Mutating a minibinder against a DUF6916 family protein

The target was a DUF6916 family protein, with the sequence: MTFTAAQFLPHVGSQFSIPFGDGLSLTLTLDDVKDSTTASSPHHFFSLNFSSNASTALPQGIYALQHASLATQEIFLVPFSKTERGVSYSATFSVEK

The starting minibinder was: SKFKFIEKYLKDFDKGVQFLTEFLSKYPFLSEEELIEAGVRVILILILGPEKIKDVEKLLKNLPEEELEEIKEFVREIMEEIRNQ

Folding the sequences together gives this model.
Amino acid sequence: MTFTAAQFLPHVGSQFSIPFGDGLSLTLTLDDVKDSTTASSPHHFFSLNFSSNASTALPQGIYALQHASLATQEIFLVPFSKTERGVSYSATFSVEK
Amino acid sequence: SKFKFIEKYLKDFDKGVQFLTEFLSKYPFLSEEELIEAGVRVILILILGPEKIKDVEKLLKNLPEEELEEIKEFVREIMEEIRNQ
Repeated sequence: MTFTAAQFLPHVGSQFSIPFGDGLSLTLTLDDVKDSTTASSPHHFFSLNFSSNASTALPQGIYALQHASLATQEIFLVPFSKTERGVSYSATFSVEK
Repeated sequence: SKFKFIEKYLKDFDKGVQFLTEFLSKYPFLSEEELIEAGVRVILILILGPEKIKDVEKLLKNLPEEELEEIKEFVREIMEEIRNQ
């Protein structure tokens, strides 16, 4: 299945999960989808911005992204902001059209 | 060319440059070391394809030092181009 920004847009505001460590998972809220695909590009370029209010901050790495309505996909997740209220993450995709 | 490994294995070199430039531009708050580590993994993801993303860490662990340093230098050059804009 080919993922696009449009497939994630209906799920803005919903919760995703990432298993980390043995038996633990982190709940993420999808806050935003940014599509930077150009018309001439053979690839879709987009990013997903997530937030978590857990005290645990995942290091940058490759994780299984899970959601009830989408197939599980491995993503490269990068934390880019940490505050007292939580951690923000970004996942970026380059997928053939 | 000074990036022989990347040019040989990165299927769409110009798109790889564009993608990495956009990626590194989004995180100006990360340390140089964190950006290099992320950039290396992005390059390997682009080489392997998203379906083989689980193999990135294994490939990185087994990559000859010369080729790893080539990838790091490639990432550094893109970081410098971003900073000079």

All structures and binding effects described here were computed, not measured.

1. What I45F+V56L produced, relative to the starting design, was weaker predicted binding. Binder I45 had rested against target F76, and binder V56 against target I62, but the mutant could not be placed reliably on the target. The larger side chains may have crowded this hydrophobic patch, though neither was tested alone. The starting design remained the reference, the best design so far.

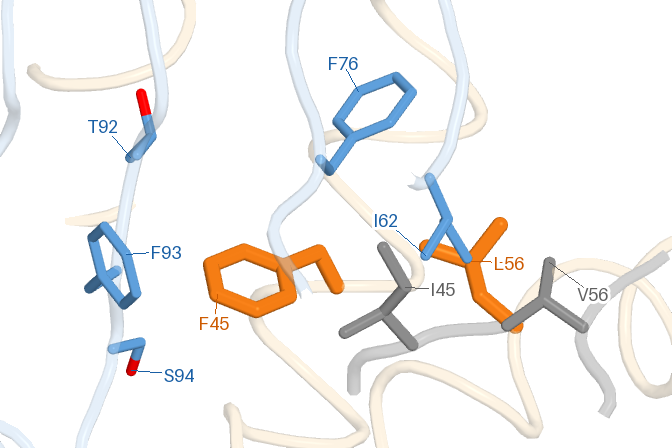
I45F+V56L is shown with old side chains in gray, new ones in orange, and target residues, including I62 and F76, in blue. Only one of the repeated predictions is pictured each time, with dashes for its possible hydrogen bonds; the text follows the consensus of the predictions, so the two can differ.

2. For this binder, L30R+I53H was predicted to hinder binding. Binder L30 had grazed target V78 and P79, while I53, in helix 4, had nestled against target I62, E74 and I75. The mutant had no dependable binding arrangement. Putting charged or polar groups against these largely nonpolar surfaces was a plausible cause.

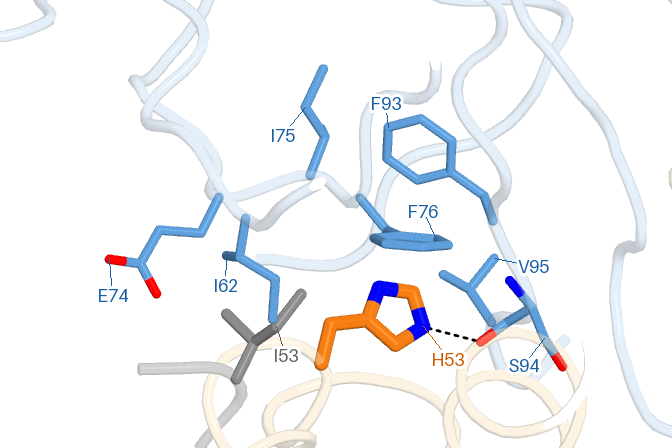
I53H is shown with target I62, E74, I75 and F76.

3. Bearing K15L+K54R, the binder was expected to bind with about the same strength. In helix 2, position 15 traded target P42 for H43 and F45. In helix 4, R54 kept the lysine's contact with target E74 and added a salt bridge to it. These attractive-looking contacts brought no net benefit, and the pair was set aside.

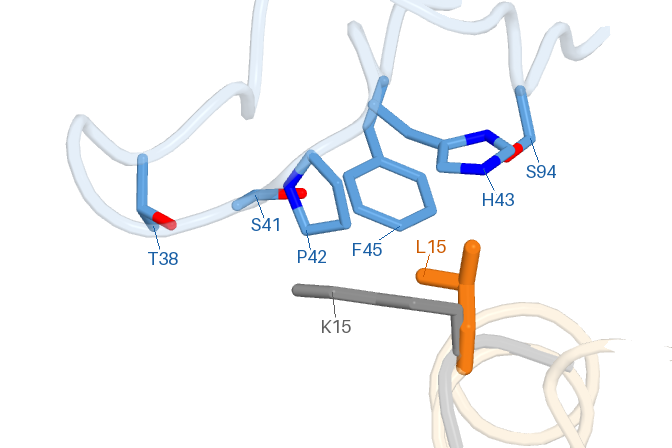
K15L is shown with target P42, H43 and F45.

4. Grafting Y27L onto the reference left its modelled grip essentially unchanged. The tyrosine, in the binder loop after helix 2, had touched and hydrogen-bonded to target S90, whereas leucine lay against target V78 and F80. Hydrophobic contact apparently made up for the lost hydrogen bond. The reference stayed as it was.

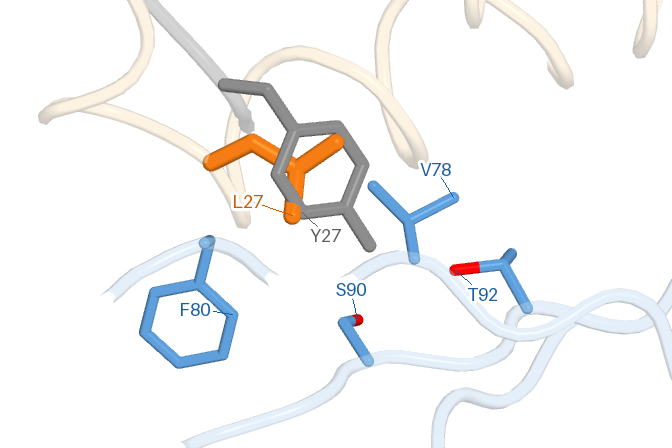
Y27L is shown with target V78, F80 and S90.

5. After L30T+E34L, the binder was predicted to bind more loosely. Binder L30 had brushed target V78 and P79, and E34, in helix 3, had formed a backbone hydrogen bond with target Q60. Such a bond need not depend on the side chain, and the mutant's placement was too uncertain to reveal a cause.

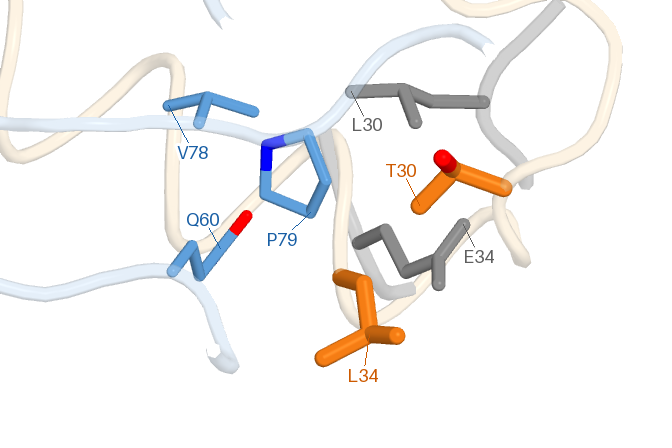
L30T+E34L is shown with target Q60, V78 and P79.

6. What Y27L+V42T produced was tighter predicted binding. Binder position 27 again exchanged target S90 for V78 and F80, while T42, in helix 3, only skimmed the target F76 ring that valine had pressed against. Elsewhere, binder P50 gained contact with target V95, and binder K15 lost target P42. Since Y27L alone had been neutral, V42T made the difference in this background, perhaps by letting the binder settle differently. This mutant became the reference.

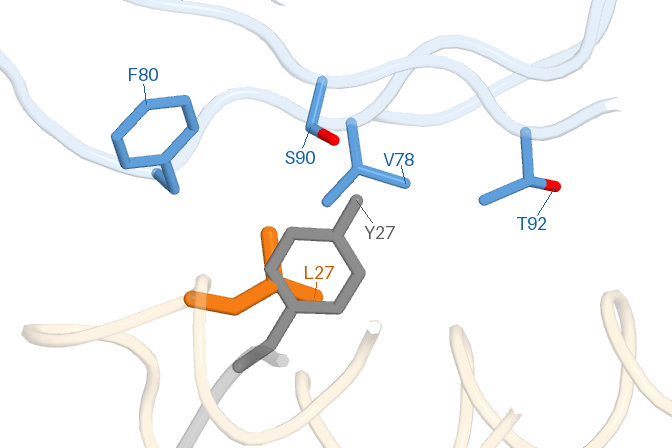
Y27L is shown with target V78, F80, S90 and T92.

7. For this binder, L30M+R41L was predicted to hinder binding severely. Binder L30 had lightly touched target V78, P79 and F80, and R41, in helix 3, had lain against target F76. No trustworthy complex emerged for the mutant. Arginine can cover an aromatic ring in a way the shorter leucine cannot, but either mutation could have been responsible.

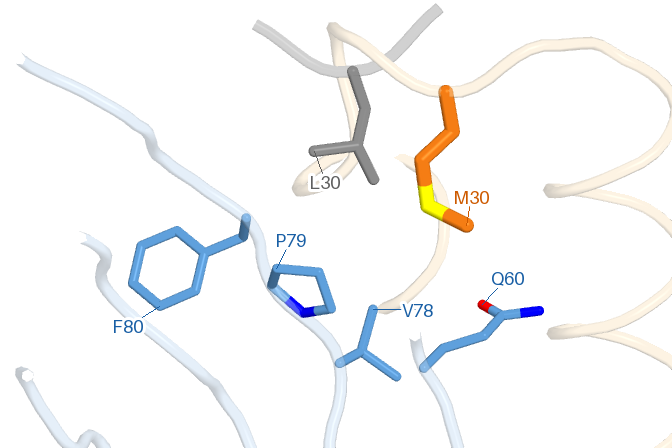
L30M is shown with target Q60, V78, P79 and F80.

8. Bearing K11L+E34D, the binder was expected to bind less strongly. Binder loop residue K11 had formed a salt bridge with target E96, whereas leucine found no lasting partner. Binder D34 preserved the backbone hydrogen bond to target Q60. The lost charge pair was thus the more evident explanation, although it was not isolated.

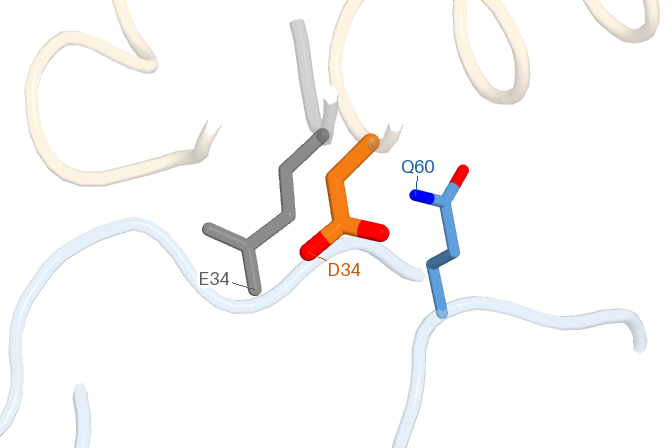
E34D is shown with target Q60.

9. Grafting F29M onto the reference left its computed grip much the same. The phenylalanine in this binder loop had only just reached target F80, and the flexible methionine met it more fully. That closer contact gave no clear advantage, so F29 was retained.

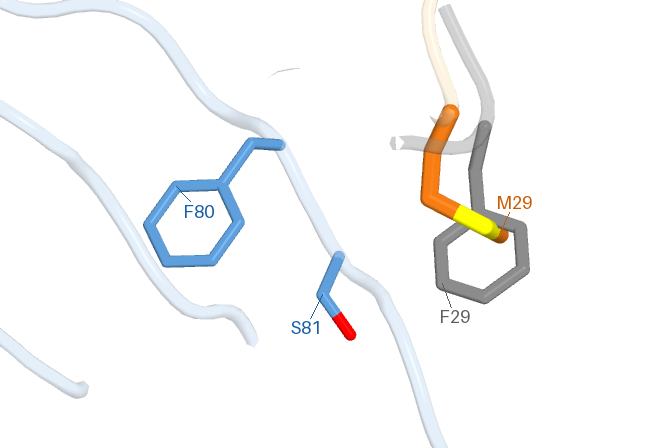
F29M is shown with target F80 and S81.

10. After L30R+E51K, the binder was predicted to bind more loosely. Binder L30 had sat at the edge of target V78, P79 and F80, and loop residue E51 had hydrogen-bonded to the backbone of target M1. Lysine's side chain cannot accept a hydrogen bond as glutamate's does, and arginine may have suited the nonpolar patch poorly. With no reliable model of the complex, both ideas remained conjecture.

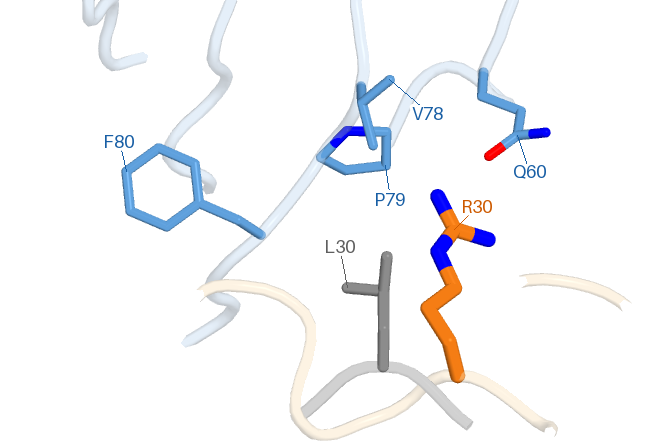
L30R is shown with target Q60, V78, P79 and F80.

11. What F19H+P28T produced was far tighter predicted binding. In helix 2, F19 had leaned on target F45 and T92. Histidine lay against target F45 and F46 and formed hydrogen bonds to T92 and the backbone of F93, suggesting that a ring with polar atoms suited these strands. Binder T28 brushed target F80, where proline had made no steady contact. Binder K26 also gained a hydrogen bond to target N49 and contact with F80, binder F29 reached target P79, and binder V56 lost target I62. Credit could not be divided, and both mutations entered the reference.

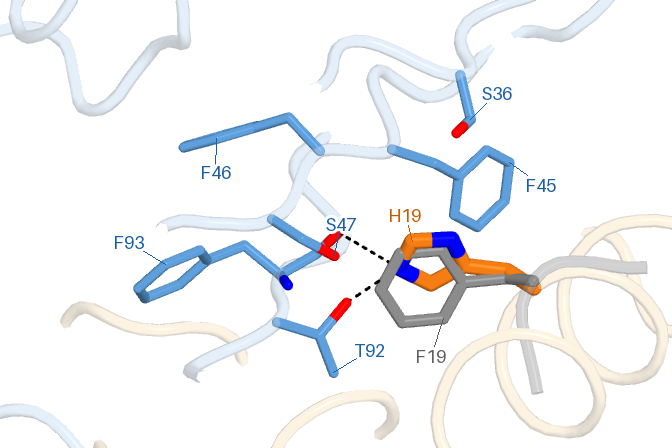
F19H is shown with target F45, F46, T92 and F93.

12. For this binder, G16L+P50V was predicted to hinder binding greatly. Binder loop residue P50 had fitted against target F3, F93 and V95, but valine kept only F3. In helix 2, L16 touched target F45 as faintly as glycine had. Binder A38 lost target V78, and neither a salt bridge from binder K54 to target E74 nor the return of binder V56 to target I62 compensated. Losing proline's rigid fit, adding bulk at position 16, or both may have shifted the binder.

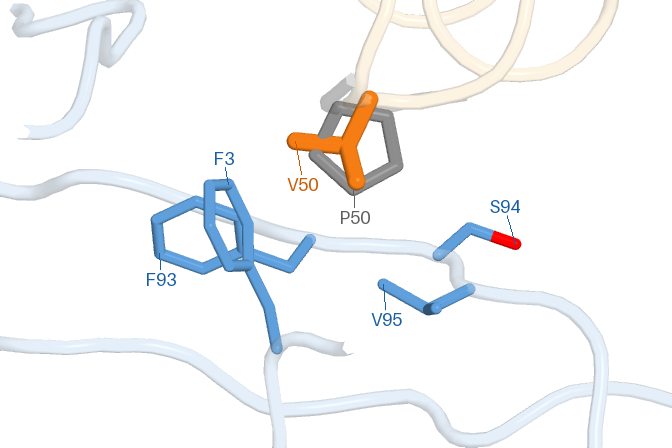
P50V is shown with target F3, F93, S94 and V95.

13. Bearing F29I, the binder was expected to bind more strongly. Isoleucine kept this loop position's contacts with target P79 and F80 and exchanged K82 for S81. As methionine had been neutral in an earlier reference, a compact, beta-branched side chain seemed to fit this stretch better than a ring or a long chain. F29I was carried forward.

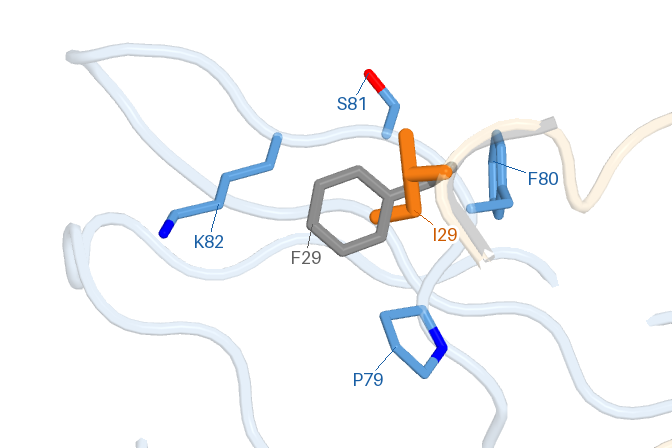
F29I is shown with target P79, F80, S81 and K82.

14. Grafting L20F+I45L onto the reference improved its modelled grip. Binder position 20, in helix 2, had no persistent target contact before or after. In helix 3, I45's firm contact with target F76 gave way to glancing ones with F76 and T92, while binder K26 gained target S90. These contacts did not readily explain the gain, which may have come from repacking within the binder. Both mutations were kept.

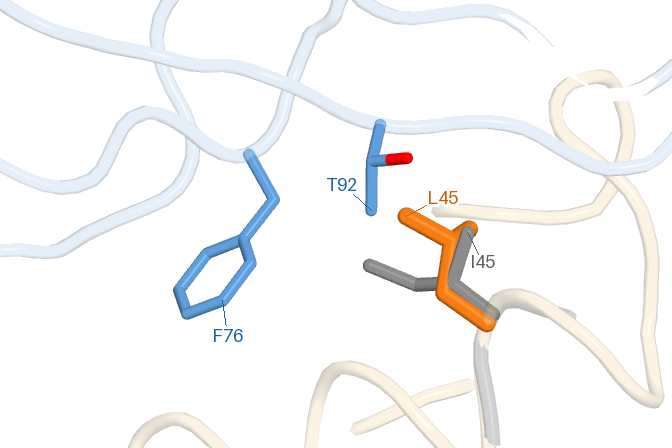
I45L is shown with target F76 and T92.

15. After K11Y+L46G, the binder was predicted to bind far more loosely. Binder K11 had by now rested on target H43, and tyrosine added contacts with P42 and E96, including a hydrogen bond to the latter. However, binder L46 had covered target F93 and S94, and glycine scarcely reached S94. Binder D12 also lost target S41 and P42, although binder H19 gained packing against target T92. Glycine may have left a cavity and destabilized helix 3, but the tyrosine could also have disturbed its own loop.

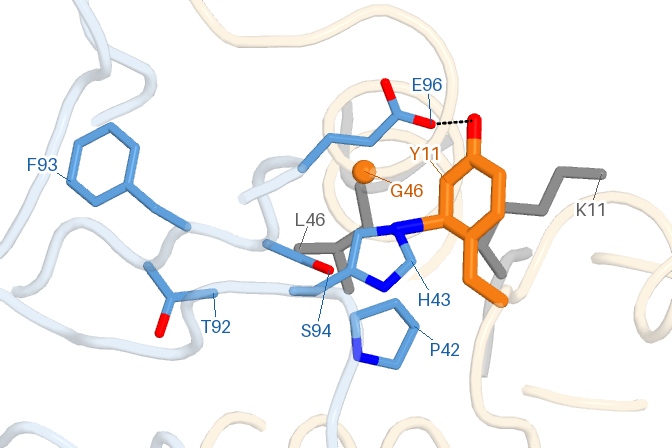
K11Y+L46G is shown with target P42, H43, F93, S94 and E96.

16. What I29V produced was essentially unaltered predicted binding. Valine met target P79, F80 and S81 just as isoleucine had, consistent with the branched shape mattering more than the extra carbon. The reference kept I29.

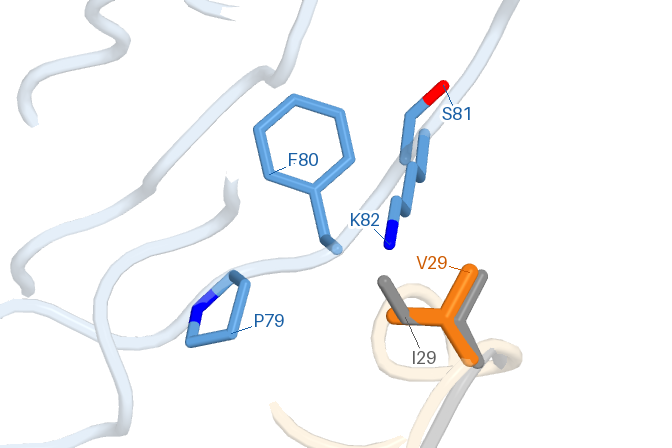
I29V is shown with target P79, F80, S81 and K82.

17. For this binder, D12E+G16A was computed to be about binding-neutral. Binder loop residue D12 had touched target S41 and P42 and hydrogen-bonded to S41. The longer glutamate gave up S41 and lay along P42, H43 and F45. Binder A16 met target F45 more fully than glycine had, and binder K15 gained a hydrogen bond to target T38. Gains and losses seemed to cancel, and neither mutation was adopted.

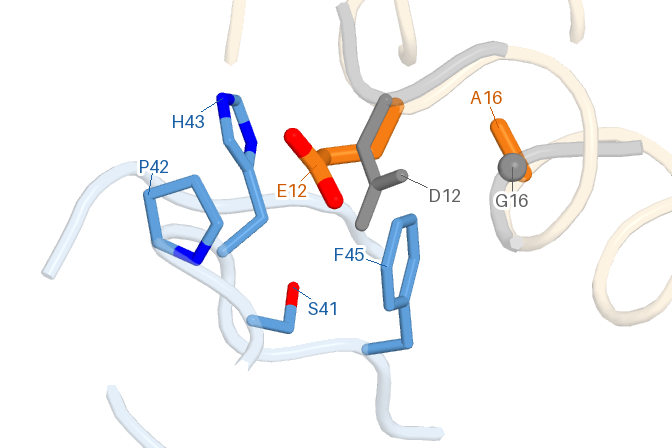
D12E+G16A is shown with target S41, P42, H43 and F45.

The best design overall was mutant 14, which carried F19H+L20F+Y27L+P28T+F29I+V42T+I45L. It had a confidently modelled interface and was predicted to bind far better than the starting design.

Its sequence was: SKFKFIEKYLKDFDKGVQHFTEFLSKLTILSEEELIEAGVRTILLLILGPEKIKDVEKLLKNLPEEELEEIKEFVREIMEEIRNQ

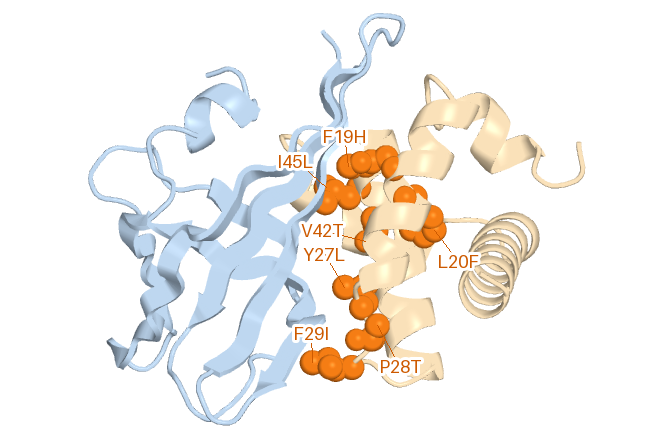
The final complex is shown with the target in pale blue, the binder in pale orange, and side chains that differ from the start as orange spheres.

Against this target, the predictions favored hydrophobic coverage of the strands, supported by well-placed hydrogen bonds. In binder helix 2, that meant a polar ring, H19, against target F45, T92 and F93; an aromatic F23 against target V78 and S90 to T92; and a long hydrogen-bond donor, K26, reaching target N49. In the following loop, they favored isoleucine or valine at position 29 beside target P79 to S81, with L27 on target V78. The best design also retained nonpolar L46 and P50 around target F93, I53 against target I62 and E74 to F76, and R41 on target F76. Backbone hydrogen bonds joined binder E34 and A38 to target Q60.

More contact was not always favored, since T42 and L45 both touched target F76 more lightly in improved mutants. The predictions argued against replacing binder L30, stripping the side chain from L46, putting large residues at positions 16 or 45, and giving up K11, R41, P50 or I53. Each of those warnings came from paired mutations, so they mark positions to treat cautiously rather than proven individual requirements.